# Editing a minibinder against phosphoglycerate kinase

The starting design was a 66-residue helical minibinder, and its target was a protein from Chloroflexota annotated as phosphoglycerate kinase.

Target sequence: MTTVLLIRHGQTDWNKIGRWQGHTDIPLNDRGHQQARLLAHRLATWPISVIYTSDLKRAVQTADPLGAKLGLVPIKEPALRERNGGFFQGLTREELQARFGEEWRRVRQDGLAPPNGESDLDLAMRVEAAFQQMVNRHKGDMIAMISHGGALKVLISHILGLPLGQPAPFSLSGNTGLSIVKTNENGSILTLLNDVSHLENDHIEGLADLRDIQ

Starting design: SSLFSPEELKAGARRSPFLRRPLEYELKARQRVRREAGYESEEARRQAEREDREDQELLDFVDELQ

Predicted structure:
Amino acid sequence: MTTVLLIRHGQTDWNKIGRWQGHTDIPLNDRGHQQARLLAHRLATWPISVIYTSDLKRAVQTADPLGAKLGLVPIKEPALRERNGGFFQGLTREELQARFGEEWRRVRQDGLAPPNGESDLDLAMRVEAAFQQMVNRHKGDMIAMISHGGALKVLISHILGLPLGQPAPFSLSGNTGLSIVKTNENGSILTLLNDVSHLENDHIEGLADLRDIQ
Amino acid sequence: SSLFSPEELKAGARRSPFLRRPLEYELKARQRVRREAGYESEEARRQAEREDREDQELLDFVDELQ
């Protein structure tokens, strides 16, 4: 039985304003760095044997404090990147509707690729393969995977047997949100979903806005 | 266009039943877009028909796995 910690990266300024990030290498903002430190404190005593991270800056910056606490160097894995948004990256939903109309509808409703980007299927193919490879390499261990909202939604949908062509019946809105999967050759079980309890503290000024959505 | 070859898509569908429905869904969506499109030349129309047949072959392959 392998235990996999699935972690969404910390907050960026583009999370706050609803711009599609994709492969655009936006770094954590100040709140995002605080979230990463709080996550690292939560997980500091957990028996994590390896940390995998998307190689995008916001994911690496989320992984690094955890790596420091555990004495592990996070392994960068491009297969854990967010969906490539192609020409849609940097745009808001309103800008996409105004500028692309029909192509935006196909991406939003049918999961087809944005121009120069990835479809839902493209994302599913690489994320599923990476997950299986990592689990197979670390049988019996606890491992961490720091990734992105879209990529983790696809992976969790795979684990739950849910279709990808429809809105998921769960939310990964919490930056640094923790989900836990236990898996082996017989199947997978989701035991925790989008938990942000490390962000709740009586003396932390301003609780994280858990409704920030990418 | 897909970032994965037909052989890679077939391998994915064999490896994971989870990937079957996403593959079917995307292929059917591609066919719908092509069938609704207007074409400016005979070359463009023939290319779209070839792509439609390739996608149909993948759909038939996935169907045989079930």

Every structure and binding effect described here was predicted by computation, and none was measured.

The binder's N-terminal loop and first helix lay against one target helix. Binder L3 touched target E118 and D122, binder F4 touched D122 and M125, and binder L9 also rested on M125. Binder R15 formed a salt bridge with target E128.

The second helix supplied the rest of the interface. Its F18 sat against target S157, H158 and L164, and its L19 against A124, M125 and E128. Binder P22 and L23 met target L164 and L121, respectively. Binder Y25 leaned on target D110 and hydrogen-bonded to the backbone of Q109, while binder E26 touched target L121 and hydrogen-bonded to S119. Farther along, binder A29, R32 and V33 met target L112, D110 and R106, respectively, with R32 making a salt bridge.

Each mutant was built on the running best, initially the starting design, and compared with it. All edits were to the binder.

## 1. F4L and R15Q

With F4L and R15Q made, binding was predicted to be poorer. Leucine removed the aromatic ring that had covered target D122 and M125, and neutral glutamine could not keep the salt bridge to target E128. The mutant could not be placed reliably on the target, so its new contacts were unknown, and either edit could have been responsible.

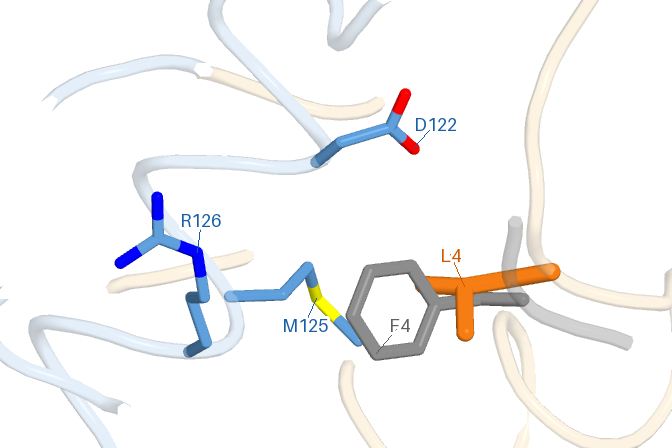
F4L near target D122, M125 and R126, with the old side chain gray, the new one orange and target residues blue. Throughout, dashed lines are the polar contacts of just the one model drawn; some don't hold up in repeat predictions, and the text doesn't count them.

## 2. L3V

The L3V mutant was expected to bind less avidly than the running best. Leucine had reached from the binder's opening loop to target E118 and D122. Valine is shorter and branches next to the backbone, so it may have fallen short of that surface, although no dependable bound structure emerged to confirm this.

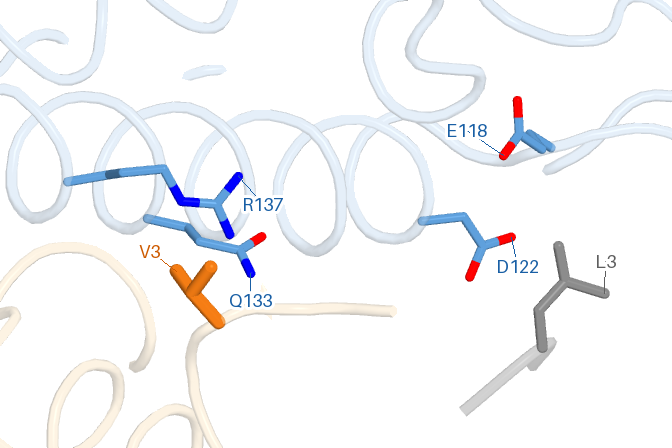
L3V laid onto the earlier design's pose, near target E118 and D122.

## 3. F4M and F18M

The binder carrying F4M and F18M underperformed the running best in predicted binding. Both rings gave way to flexible chains, one beside target D122 and M125, the other beside target S157, H158 and L164. Methionine is hydrophobic but lacks a broad, rigid face, which may have mattered at either site. The mutant's position on the target was uncertain.

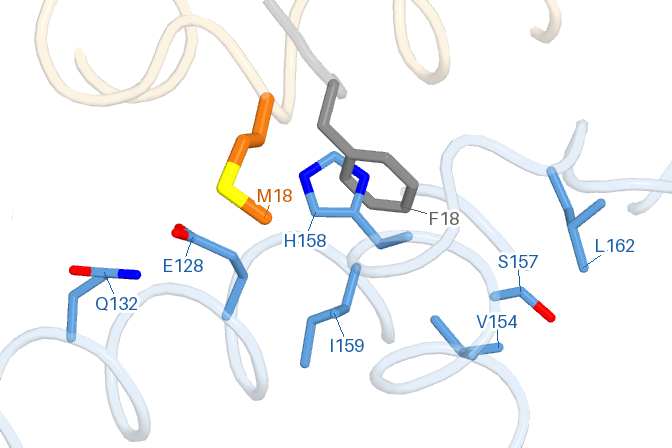
F18M beside target V154, S157, H158 and their neighbours.

## 4. F18K and A29D

Making F18K and A29D weakened predicted binding. The edits put charges where binder F18 had met target H158 and L164 and binder A29 had met target L112. Burying a charge against nonpolar groups costs it favourable contact with water, a plausible penalty here, but no trustworthy pose was obtained.

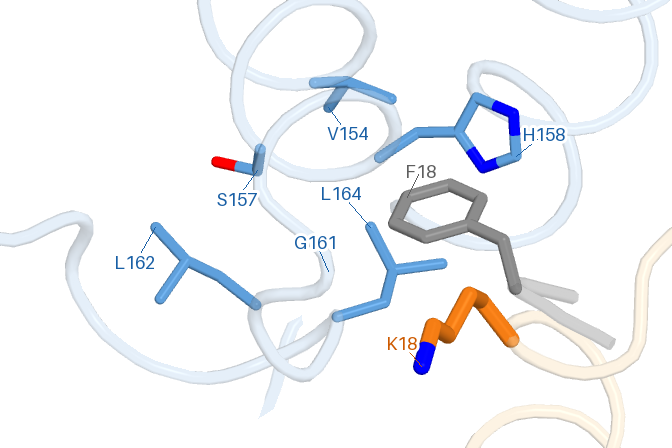
F18K beside target V154, S157, H158 and L164.

## 5. F4Y and G12A

The mutant with F4Y and G12A was predicted to bind far more avidly, and it became the running best. Tyrosine kept the ring's contacts with target D122 and M125 while adding a hydroxyl. In the first helix, glycine had only grazed target M125, whereas alanine's methyl group settled against it. Alanine also favours helices more than glycine does. Snugger packing and a steadier helix might explain the gain, but the edits' separate contributions were unknown. Both were carried forward.

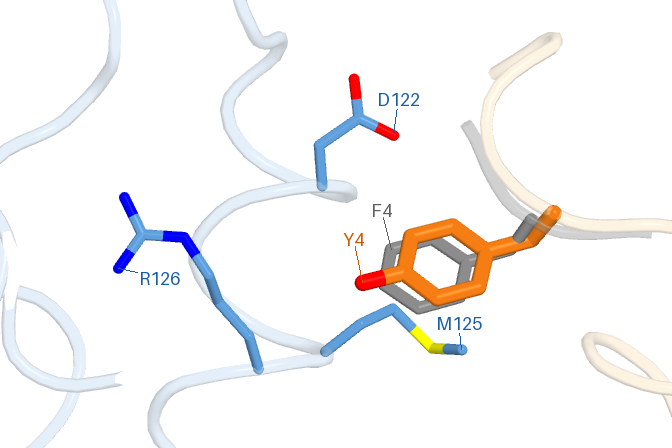
F4Y beside target D122, M125 and R126.

## 6. F18H and R32A

Carrying F18H and R32A, the binder fell far behind the running best in modelled binding. Histidine offered a smaller, more polar ring where phenylalanine had touched target E128, S157, H158 and L164. Alanine removed the charge that had paired with target D110. Either loss could have been costly, and the bound arrangement was too uncertain to interpret.

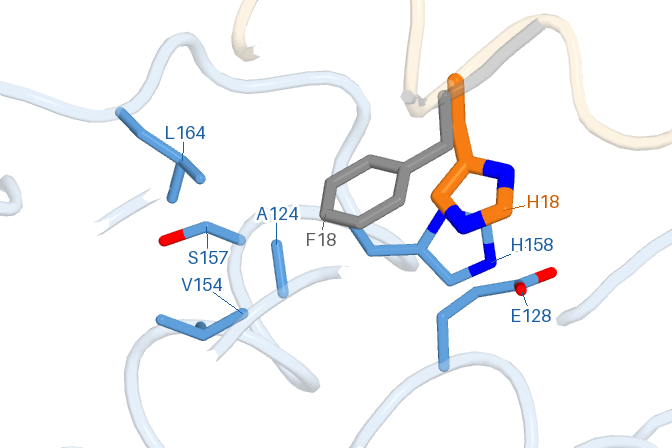
F18H laid onto the earlier design's pose, near target E128, S157, H158 and L164.

## 7. F18I

When F18I was made alone, predicted binding was much poorer. Isoleucine retained target H158 but lost E128, S157 and L164. Elsewhere, binder R21 gained a hydrogen bond to the backbone of target G161 and binder P22 reached H158, while binder A29 left target L112. This single edit suggested that hydrophobicity was not enough at position 18, and that phenylalanine's size and flat shape helped seat the helix.

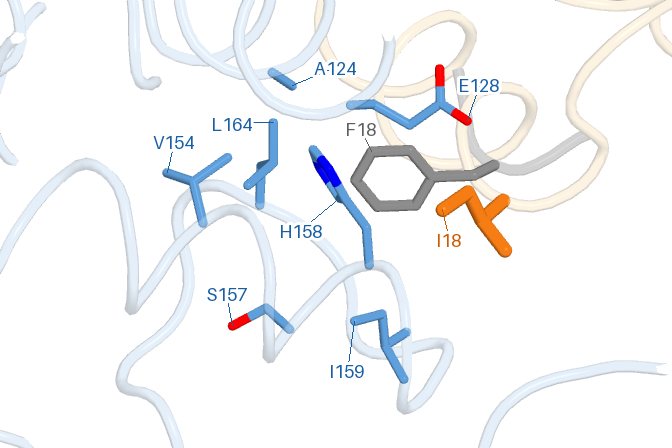
F18I among target E128, V154, S157, H158 and L164.

## 8. L3P and E26Y

The mutant combining L3P and E26Y was expected to bind far less avidly. Proline still touched target D122, as leucine had. Tyrosine lay against target L112, S119 and L121 and removed a negative charge close to D122, but glutamate's hydrogen bond to S119 disappeared. That bond may have been worth more than the added packing, or proline may have constrained the loop unfavourably.

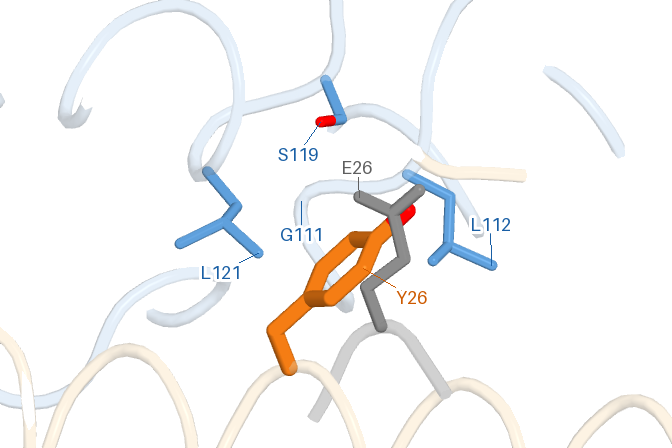
E26Y beside target G111, L112, S119 and L121.

## 9. R53A

The binder carrying R53A matched the running best in predicted binding. Position 53 lay in the third helix, and neither arginine nor alanine made lasting contact with the target, consistent with the neutral result. The edit was not kept.

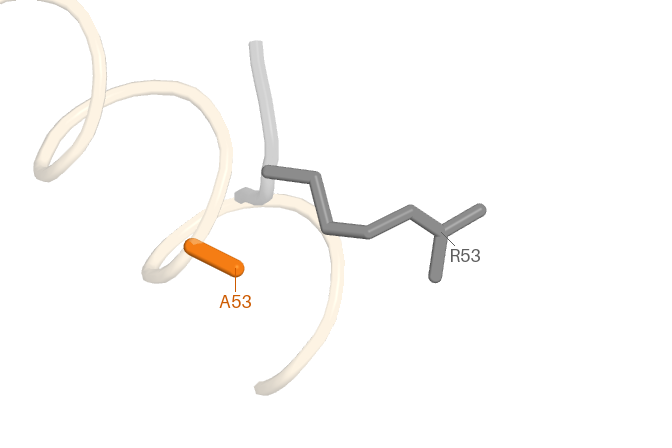
R53A, with no target residue close enough to be drawn.

## 10. R15K

With R15K made, binding was predicted to be comparable, and arginine stayed. Although R15 had paired with target E128 in the starting design, it had no persistent contact in the running best, and neither did lysine. The swap preserved positive charge at what seemed a loosely engaged position.

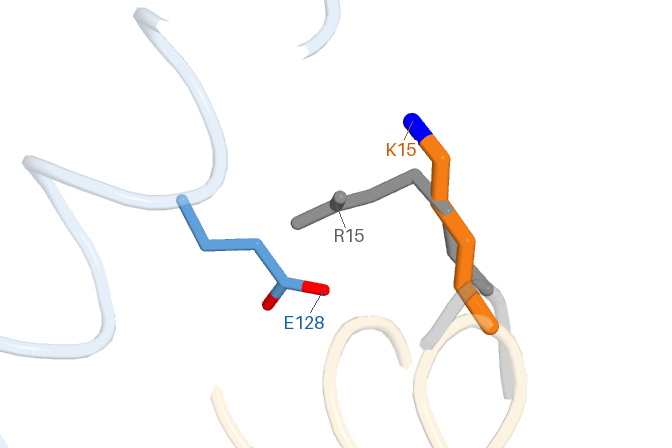
R15K near target E128.

## 11. P22A

The P22A mutant was predicted to bind far more avidly and became the running best. Proline had rested on target L164, while alanine only brushed L121 and L164, so tighter local packing did not explain the gain. However, binder Y25 acquired a hydrogen bond to the backbone of target G165. Proline lacks the backbone NH used in helical hydrogen bonding, and replacing it may have let the second helix settle into a better position.

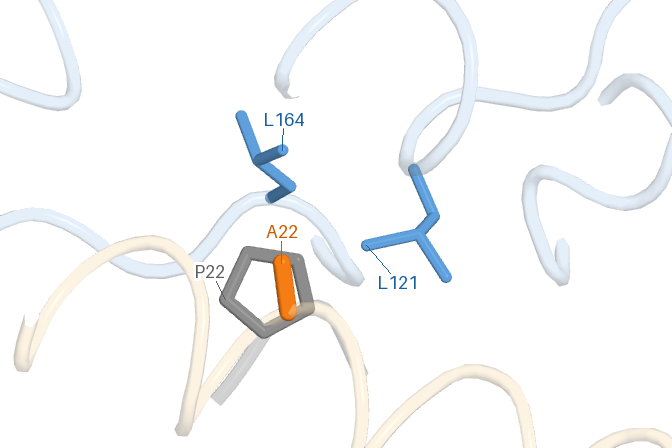
P22A near target L121 and L164.

## 12. L3V and A12L

Carrying L3V and A12L, the binder greatly underperformed the running best in computed binding. Valine lost leucine's contact with target D122. The new L12 still touched target M125, but binder Y4 left D122 and the salt bridge between binder R15 and target E128, present again in the running best, broke. Extra bulk at position 12 may have pushed this region away, though L3V had already been unfavourable by itself.

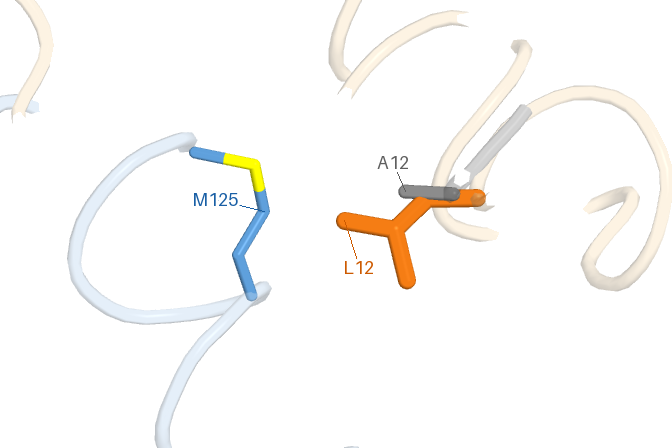
A12L beside target M125.

## 13. S1Q and Y25R

Making S1Q and Y25R left predicted binding about the same. Neither residue at position 1 engaged the target steadily. Tyrosine had touched target D110 and G165 and hydrogen-bonded to the latter's backbone. Arginine instead bonded to the backbones of target Q109 and D110, lay against D110, L164 and G165, and formed a salt bridge with D120. The cost of dehydrating and ordering a long, charged side chain may have offset these interactions. Neither edit was kept.

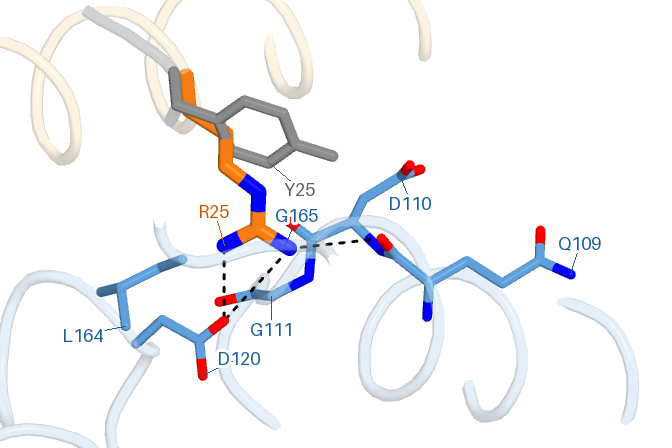
Y25R among target Q109, D110, D120, L164 and G165.

## 14. R21K and E26M

The mutant with R21K and E26M was expected to bind less avidly. Lysine lost arginine's contact with target P163. Methionine kept target L121 but gave up L112 and the hydrogen bond to S119, and binder A29 also slipped off L112. As with tyrosine at position 26, losing the S119 bond accompanied weaker predicted binding, but again a second edit clouded the cause.

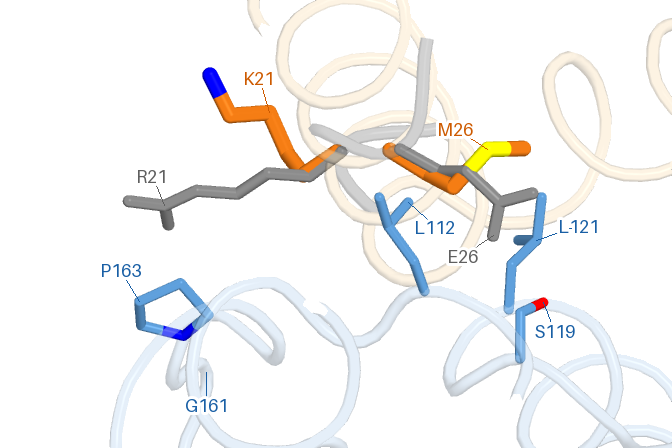
E26M and R21K, with target L112, S119, L121, G161 and P163.

## 15. A29R

The binder carrying A29R fell well short of the running best in predicted binding. Alanine had fitted against target D110 and L112. Arginine kept D110 and hydrogen-bonded to its backbone, but lost L112. Binder Y25 also lost its contact with target D110 and its bond to G165, and binder E26 left L112. The long side chain apparently disturbed a close fit, which its new bond could not make up for.

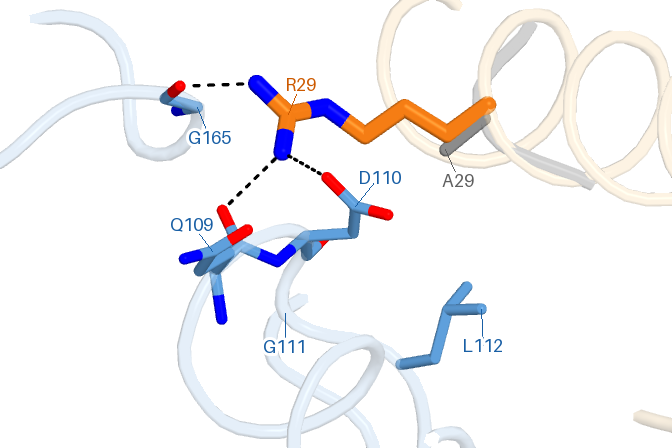
A29R beside target Q109, D110, L112 and G165.

## 16. F18L and A29L

With F18L and A29L made, predicted binding was much poorer. Phenylalanine had spanned target V154, S157, H158 and L164, whereas L18 met H158 and G161. L29 retained target D110 and L112, but binder E26 lost L112 and approached the like-charged D122. Binder L19 moved from target M125 and E128 to H158, and binder A22 pressed on target L164. The helix seemed to have shifted, perhaps from losing the ring, adding bulk at position 29, or both.

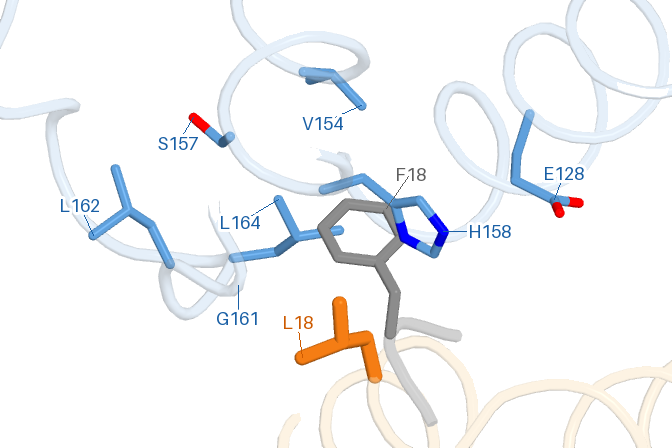
F18L among target V154, S157, H158, G161 and L164.

## 17. L9V and A12Y

The mutant combining L9V and A12Y was predicted to bind far less avidly. Both positions still touched target M125, and tyrosine also reached A129, but binder L19 lost target E128. As with leucine at position 12, a large residue may have propped the surfaces apart. The shorter valine, which suits helices less well than leucine, could also have contributed.

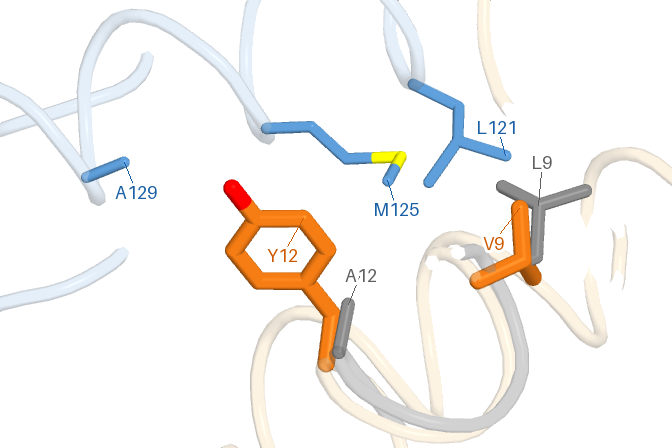
A12Y and L9V near target L121, M125 and A129.

## 18. R30K and E36M

Carrying R30K and E36M, the binder roughly equalled the running best in modelled binding. Lysine, like arginine, only skimmed target L112. Methionine removed a negative charge near target E102 but found no stable contact, and binder E26 lost its contact with target L112. Any relief of repulsion brought no net benefit, and neither edit was kept.

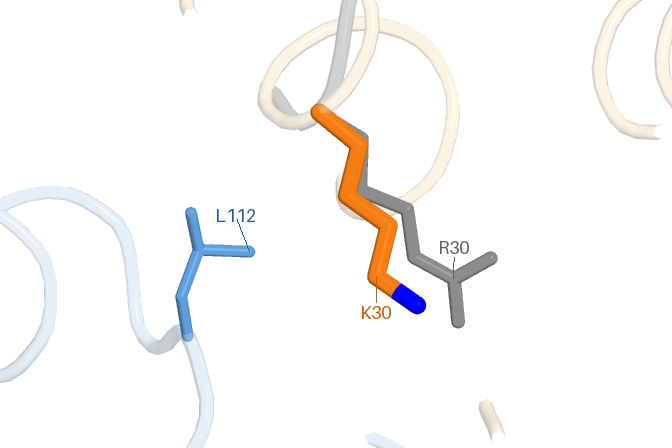
R30K near target L112.

## The best design and what the target wants

The best design was mutant 11, which carried F4Y, G12A and P22A and was predicted to bind far better than the starting design, with a confidently modelled interface.

Final design: SSLYSPEELKAAARRSPFLRRALEYELKARQRVRREAGYESEEARRQAEREDREDQELLDFVDELQ

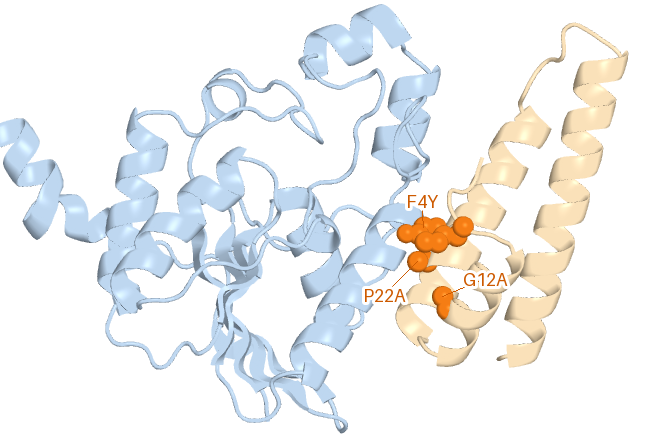
The final complex, with the target pale blue, the binder pale orange and the side chains that differ from the start as orange spheres.

The predictions favoured a close nonpolar fit around target M125, supplied by binder Y4, L9, A12 and L19, with binder L3 beside target D122 and L23 on target L121. Phenylalanine was preferred at binder position 18, against target V154, S157, H158 and L164. Every mutant that replaced it fared worse, though only isoleucine was tested alone.

Small side chains were favoured at binder positions 12, 22 and 29. Alanine in place of proline at 22 was the clearest single gain, whereas the evidence at 12 came from paired edits. Among the polar contacts, binder E26 bonding to target S119 and binder R32 pairing with target D110 looked worth keeping, although neither was tested in isolation. Binder position 25 accepted tyrosine or arginine, both able to hydrogen-bond to the target's backbone, and position 15 accepted arginine or lysine.

The predictions argued against shortening binder L3, replacing the F18 ring or crowding positions 12 and 29, and showed little to gain from the edits tried at 1, 30, 36 and 53. Overall, they favoured side chains that let the binder's first two helices lie close to the target over those that added a local contact while disturbing their neighbours.